Variants of a minibinder against a ParE-like toxin domain-containing protein

The target was a ParE-like toxin domain-containing protein.

Target sequence: MIKVQLSNDNVLRVHYKAPQRIITKAVQLANEFINGSLLPRKLSNGKLRVIDVDTNNRIVIESTGKINLYEHQQYNKKIKLISR

Starting binder sequence: MSFDYLEAKVKYSDEKGVKELAKMMVSYLGDISVEEVLKIANRLEEKLKEEKEPTTKMIVVPAKDKDGKEAFLTIALSKKGNNVYLTLALSEKN

Predicted starting complex, target first:
């Protein structure tokens, strides 16, 4: 697992060997969320929030406050488990 | 100087190699010093020692190139077995 430092003592958890350009963009988007300038879309009755990085990459924000980067297939598995 | 993306890796135990890599990456930037890069790398190493699993600790530092254009310096330390590797990467915002 890659753990990337974010603003205000937050951490981006990267769940696959993502290209560095994707990690860099994900960090920018996650920090915009942290500072309130980006609003994620809601899933699972608001229990999860999602930021689209690109077609193949998603940031998932858990109700605990954990911030995760998933590849598209990992994201689809994660969403299916929660929607049950 | 124009760079789309640069990346290089060195064993963190190779102190000369670490300094040379930091100097090379910083030479493209106008607002970050070698000392700052090494200080951040040392903080990441301290955090990495707390991990029991193979992992990478990383920070993406906003920077500017020599022309004042936005750039990003990625500083990463990876623990694999008994070795720690420093990766430095430079990318432009776009």
């Amino acid at each position: 697992m890659i753990k990337v430092q974010l603003s205000n003592d937050n951490v981006l958890r990267v769940h696959y060997k993502a290209p560095q350009r994707i990690i860099t963009k994900a960090v920018q988007l996650a920090n915009e969320f942290i500072n309130g300038s980006l609003l994620p879309r809601k899933l699972s009755n608001g229990k999860l929030r999602v930021i689209d990085v690109d077609t193949n990459n998603r940031i998932v924000i858990e109700s605990t406050g954990k911030i995760n980067l998933y590849e598209h297939q990992q994201y689809n598995k994660k969403i299916k488990l929660i929607s049950r | 100087m124009s760079f789309d993306y640069l990346e290089a890796k060195v064993k963190y135990s190779d102190e000369k190699g670490v300094k040379e890599l930091a100097k090379m990456m910083v030479s493209y930037l106008g607002d970050i010093s070698v000392e700052e890069v090494l200080k951040i790398a040392n903080r990441l190493e301290e955090k990495l020692k707390e991990e029991k699993e193979p992992t990478t600790k990383m920070i993406v530092v906003p920077a500017k190139d020599k022309d004042g254009k936005e750039a990003f310096l990625t500083i990463a330390l990876s623990k694999k077995g008994n070795n720690v590797y420093l990766t430095l990467a430079l990318s432009e915002k776009n």

All structures and binding effects here were computed rather than measured, and they could be mistaken.

Trial 1 made the swap Ala89→Leu in the starting binder, and the predicted hold on the target became looser. Ala89, on the binder's fourth strand, had no consistent contact with the target. With leucine, the complex could not be modelled reliably, so crowding by the larger side chain was only a possible explanation. The starting design remained the parent, the best design so far and the base for the next swap.

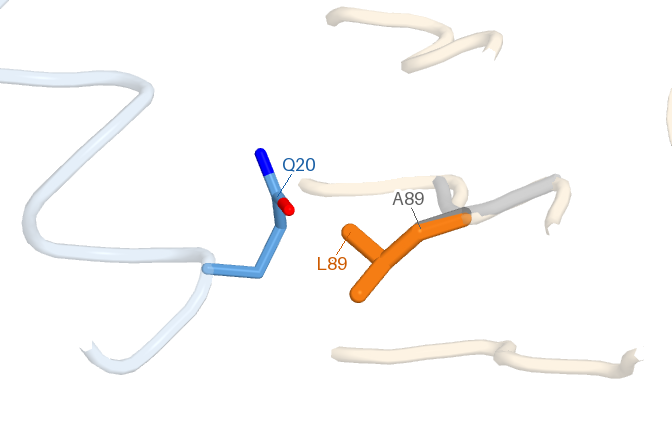
Ala89→Leu laid onto the parent's pose near target Gln20, with the old side chain gray, the new one orange and the target blue. These views use one predicted model apiece and draw its polar contacts as dashes; the discussion ignores those that don't recur across predictions.

In trial 2, the predicted effect of Lys57→Leu on binding was strongly positive. Lys57, on the binder's second strand, had placed its positive charge close to that of target Lys3. Leucine instead rested against Lys3, probably replacing repulsion with a nonpolar contact along the lysine's hydrocarbon stem. Elsewhere, binder Asp4 gained a salt bridge to target Arg21. This variant became the parent.

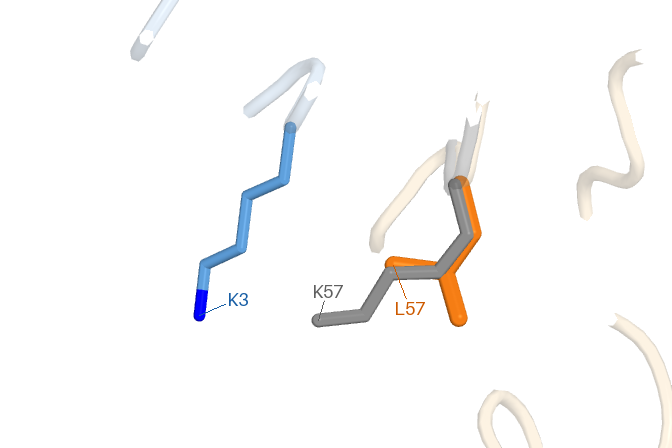
Lys57→Leu beside target Lys3.

Trial 3 compared Pro54→Val with the parent, and modelled binding was weaker. The proline, in a binder loop, had only grazed target Met1. Valine lay against target Lys3, and binder Thr55 gained a backbone hydrogen bond with Met1. These added contacts did not explain the decline, although proline's rigid ring may have helped to shape the loop.

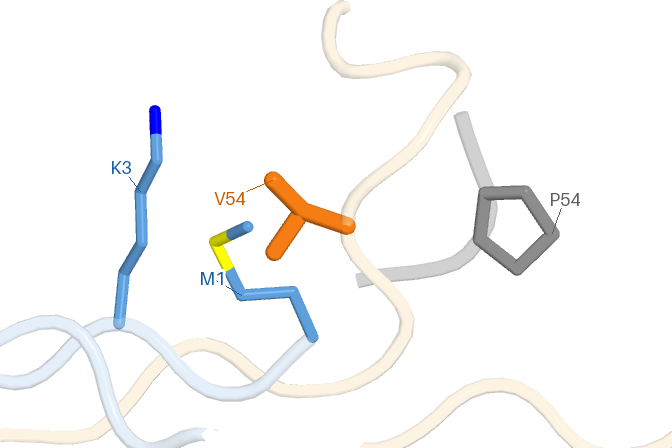
Pro54→Val with target Met1 and Lys3.

Trial 4 introduced Ser2→Gln, and the predicted hold was neither tighter nor looser. Neither polar side chain made lasting contact with the target from this binder loop. The salt bridge between binder Asp4 and target Arg21 disappeared at no evident cost, and the parent was kept.

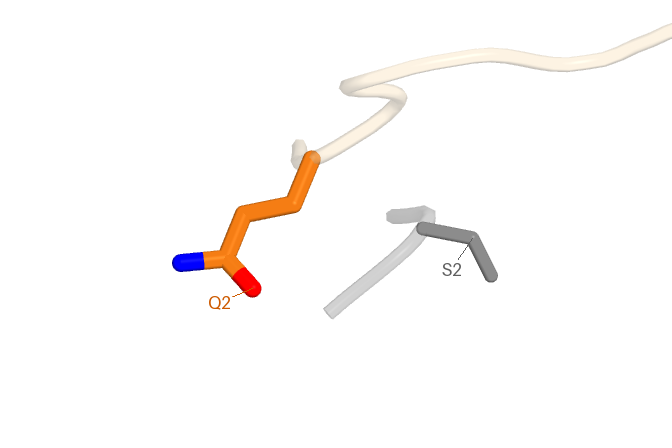
Ser2→Gln, with the old binder laid onto the new pose and no target residue close enough to draw.

In trial 5, Phe72→Gln had a negative effect on computed binding. Both side chains reached target Thr24 from the binder's third strand, but a flexible, polar amide probably covered this part of the target helix less well than a broad aromatic ring. Binder Asp4 also lost its salt bridge, though the previous trial had shown that this could happen without a penalty.

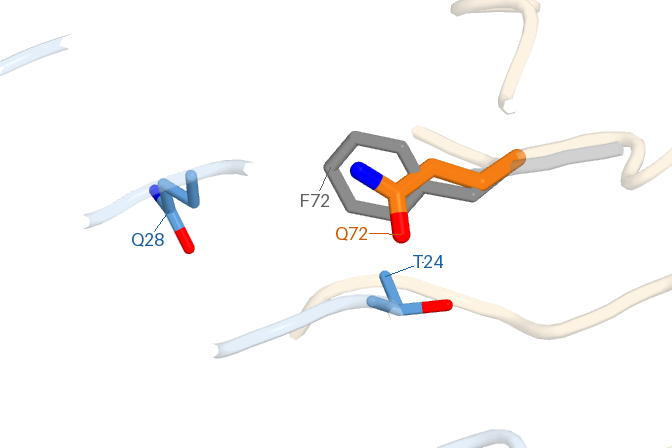
Phe72→Gln with target Thr24 and Gln28.

Trial 6 set Thr56→Ile against the parent, and the two were about equivalent in predicted binding. On the binder's second strand, either residue formed backbone hydrogen bonds with target Met1 and Lys3 and leaned on target Ile2. Threonine and isoleucine both branch at the beta carbon and suit strands, which may be why the pairing tolerated either. Threonine stayed.

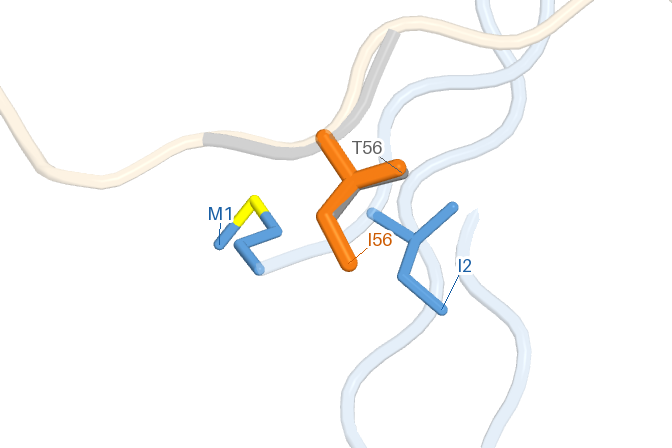
Thr56→Ile with target Met1 and Ile2.

Trial 7 made the swap Asp4→Gln, which left the modelled hold about the same. Removing the negative charge from this binder loop removed its salt bridge to target Arg21, and glutamine found no regular partner. The bridge therefore seemed to contribute little, as often happens when charged groups can interact with water instead. The swap was not kept.

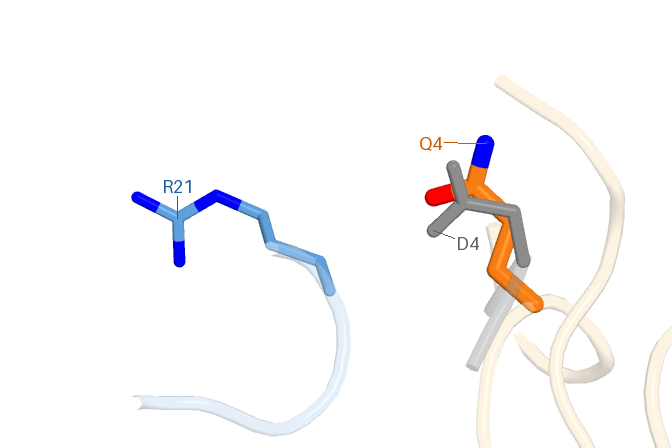
Asp4→Gln near target Arg21.

In trial 8, the predicted effect of Ile75→Val was neutral. This position on the binder's third strand had no persistent target contact before or after the side chain was shortened. Binder Asp4 again let go of target Arg21 without apparent consequence, and the parent stood.

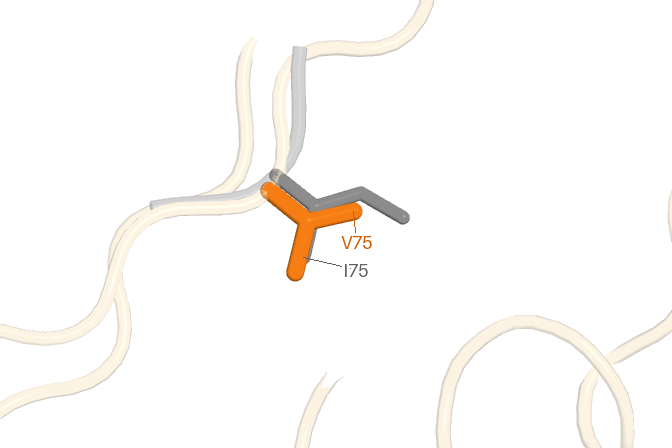
Ile75→Val, with no target residue near enough to show.

Trial 9 compared Lys93→Asn with the parent and gave roughly equivalent computed binding. The lysine, in a loop at the binder's C-terminal end, had brushed target Gln28, whereas asparagine made no sustained contact. So marginal a touch was apparently dispensable, but dropping it brought no advantage, and lysine was retained.

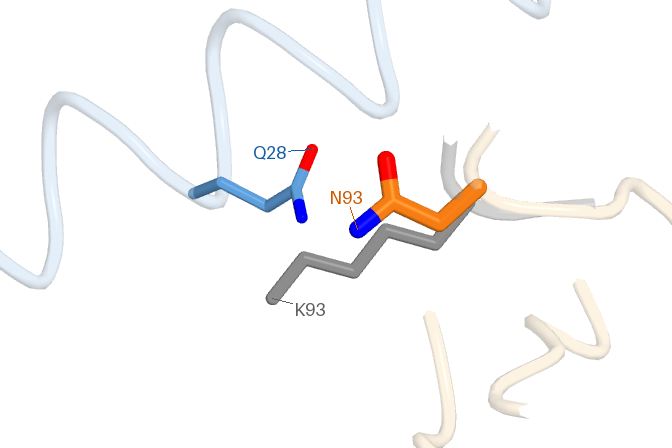
Lys93→Asn near target Gln28.

Trial 10 introduced Met58→Ile, and the predicted hold loosened. From the binder's second strand, Met58 had hydrogen-bonded through its backbone to target Lys3 and Gln5, while its side chain nestled against target Ile2, Val4 and Ile23. Isoleucine kept the contacts with the target strand but missed Ile23 in the helix, suggesting that the shorter, branched side chain fitted less well. Binder Thr74 also lost its hydrogen bond to target Gln20, and binder Asp4 its salt bridge. A new backbone hydrogen bond between binder Pro54 and target Met1 did not compensate.

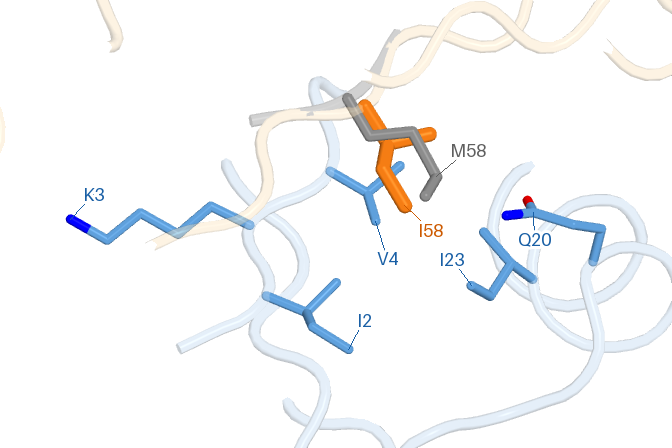
Met58→Ile among target Ile2, Lys3, Val4, Gln20 and Ile23.

In trial 11, the effect of Ser91→Glu on predicted binding was strongly positive. The small serine on the binder's fourth strand had scarcely reached target Thr24. Glutamate lay against both Arg21 and Thr24 of the target helix, forming a salt bridge with the first and a hydrogen bond with the second. Its length and negative charge appeared well matched to this pair. The backbones of binder Asp4 and Glu92 also gained hydrogen bonds to Arg21. The variant, carrying Leu57 and Glu91, became the parent.

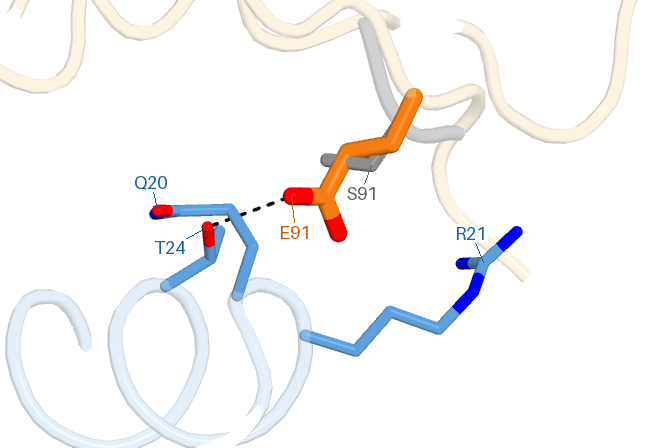
Ser91→Glu with target Gln20, Arg21 and Thr24.

Trial 12 set Met58→Arg against this new parent, and modelled binding was far weaker. In the parent, binder Met58 fitted against target Ile2, Val4, Gln20 and Ile23. The arginine variant gave no trustworthy arrangement of the two proteins, so its contacts could not be read. A likely cause was the cost of putting a large, charged group into a mostly nonpolar site.

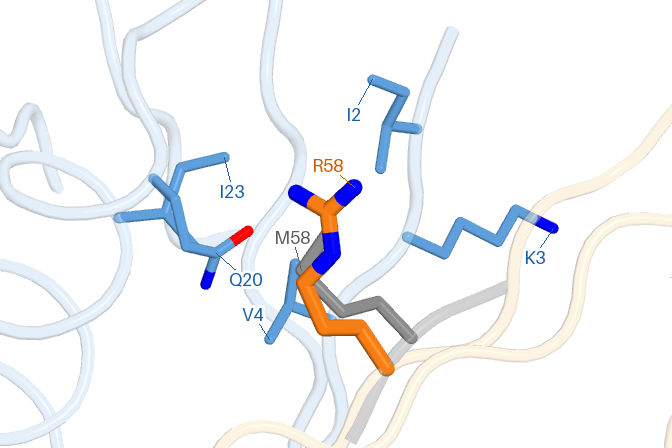
Met58→Arg with target Ile2, Lys3, Val4, Gln20 and Ile23.

Trial 13 repeated Phe72→Gln, now alongside Glu91, and the predicted hold was much looser. The binder's ring had covered both Thr24 and Gln28 of the target in this parent, while glutamine only skimmed Thr24. Binder Glu91 lost its packing and salt bridge with target Arg21, and binder Asp4 lost its backbone hydrogen bond to the same residue. The penalty was larger than in trial 5, perhaps because the ring now also supported the network around Arg21.

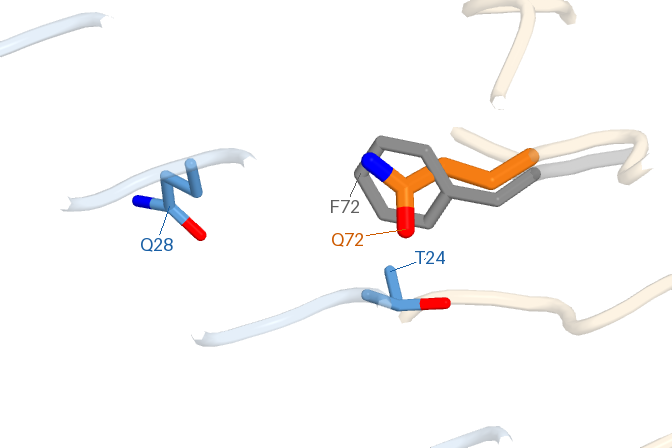
Phe72→Gln beside target Thr24 and Gln28.

In trial 14, Asn94→His had a neutral effect on computed binding. Asparagine, the binder's C-terminal residue, had no stable target contact, whereas histidine settled against target Arg21. Chain ends are often mobile, which could explain why the extra contact made so little difference. The swap was not carried forward.

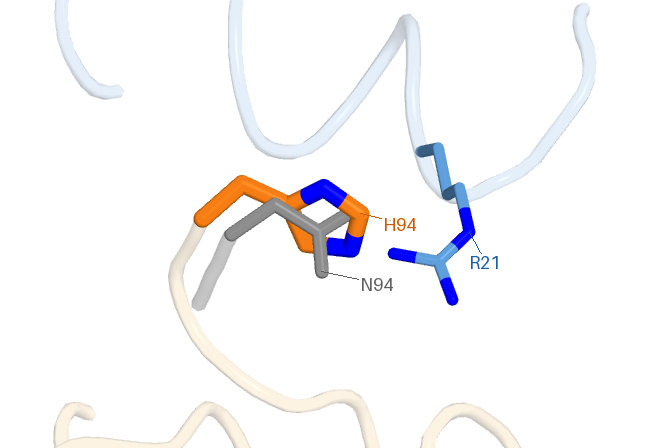
Asn94→His near target Arg21.

Trial 15 compared Met58→Leu with the parent, and predicted binding was weaker. Leucine preserved the binder's backbone pairing and the contacts with target Ile2, Val4 and Ile23, but no longer pressed against target Gln20. Reaching Ile23, which isoleucine had failed to do, was thus not enough. Together, the swaps here suggested that the site preferred a side chain that was long and unbranched as well as nonpolar.

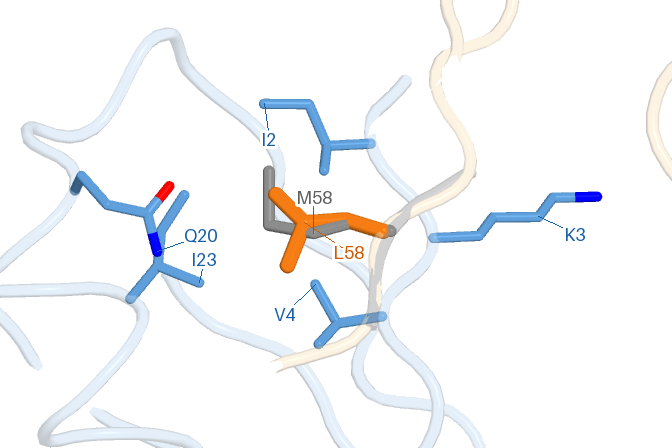
Met58→Leu among target Ile2, Lys3, Val4, Gln20 and Ile23.

Trial 16 made the swap Glu91→Asn, and the modelled hold became much looser. Asparagine still hydrogen-bonded to target Thr24 but gave up the packing and salt bridge with target Arg21, and the backbone of binder Glu92 lost its bond to that arginine too. New contacts from binder Tyr5 to Arg21 and from binder Val60 to target Val27 did not offset this. Like serine, asparagine is shorter than glutamate and uncharged, so the results pointed to engagement of Arg21 without separating reach from charge.

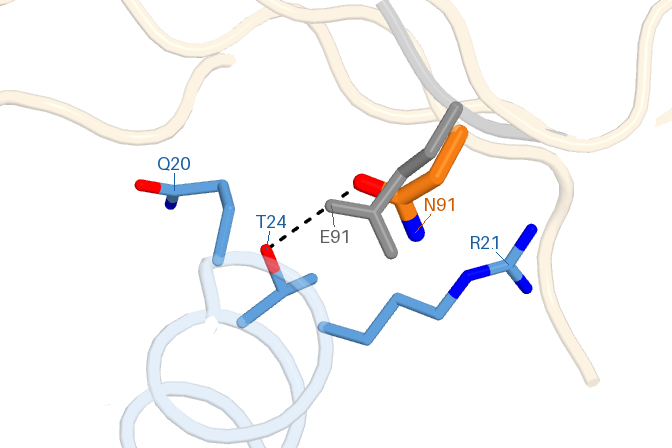
Glu91→Asn with target Gln20, Arg21 and Thr24.

In trial 17, the predicted effect of Glu92→Ala on binding was positive. This residue on the binder's fourth strand hydrogen-bonded to target Arg21 through its backbone both before and after the swap. That bond did not require the glutamate side chain, but the contacts left the improvement unexplained. Ala92 joined Leu57 and Glu91 in the new parent.

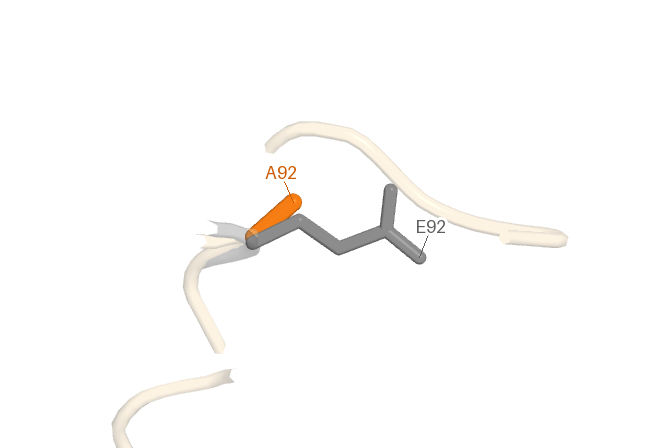
Glu92→Ala, with no target residue close enough to be drawn.

Trial 18 set Val60→Tyr against that parent, and computed binding was far weaker. Valine, on the binder's second strand, had lightly touched target Val4, Gln20, Thr24 and Val27. With tyrosine, the binder could not be placed on the target with any certainty. The light contacts may have marked the walls of a small space with no room for an aromatic ring.

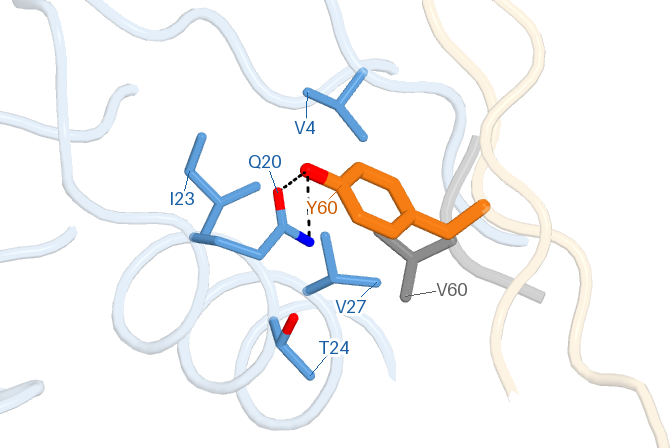
Val60→Tyr with target Val4, Gln20, Ile23, Thr24 and Val27.

Trial 19 introduced Arg43→Lys, and the predicted hold was essentially unchanged. Arginine, on the binder's second helix, had made glancing contact with target Gln5, which lysine did not maintain. The swap conserved the positive charge and seemed to disturb little of importance, so the parent was retained.

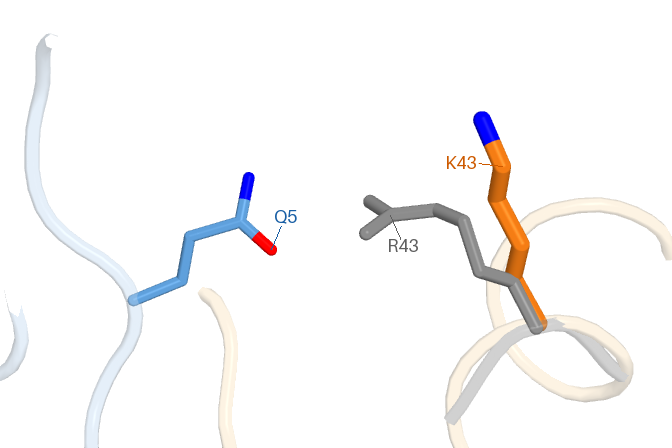
Arg43→Lys near target Gln5.

The best design overall came from trial 17 and carried Lys57→Leu + Ser91→Glu + Glu92→Ala. Its predicted binding was far better than that of the starting design, and its interface was modelled with confidence.

Final binder sequence: MSFDYLEAKVKYSDEKGVKELAKMMVSYLGDISVEEVLKIANRLEEKLKEEKEPTTLMIVVPAKDKDGKEAFLTIALSKKGNNVYLTLALEAKN

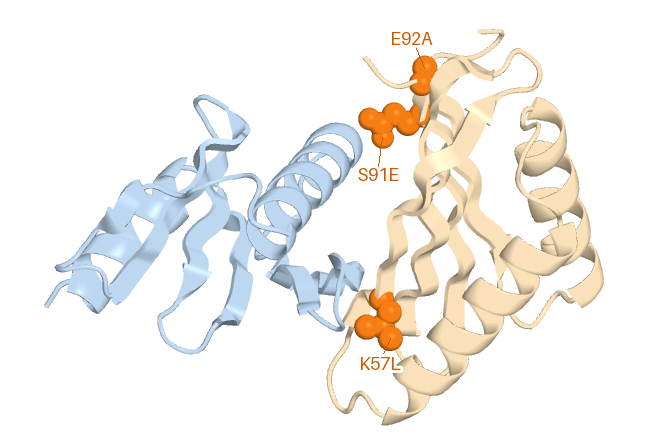
The whole final complex, with the target pale blue, the binder pale orange and the side chains that differ from the start as orange spheres.

Taken together, the predictions favored a binder that paired with the target's N-terminal strand while covering its helix. Along the strand, binder positions 56 and 58 supplied backbone hydrogen bonds to target Met1, Lys3 and Gln5, and position 56 accepted threonine or isoleucine. Position 58 did best with methionine, which spanned target strand and helix. Beside target Lys3, nonpolar leucine was preferred to lysine at binder position 57, with binder Glu51 providing an opposite charge.

On the helix, the predictions favored an aromatic ring at binder position 72 against target Thr24 and Gln28, and a long, acidic side chain at position 91 to engage target Arg21 and Thr24. At binder position 92, where the backbone made the contact, alanine was preferred to glutamate. Binder Tyr5 and Thr74 met target Gln20, and binder Ile59 met target Gln5, but these, like Glu51, were never varied. The binder changes to avoid, by these predictions, were a positive charge at 57 or 58, branched replacements for Met58, glutamine at 72, a short neutral residue at 91, extra bulk at 60 or 89, and valine in place of Pro54.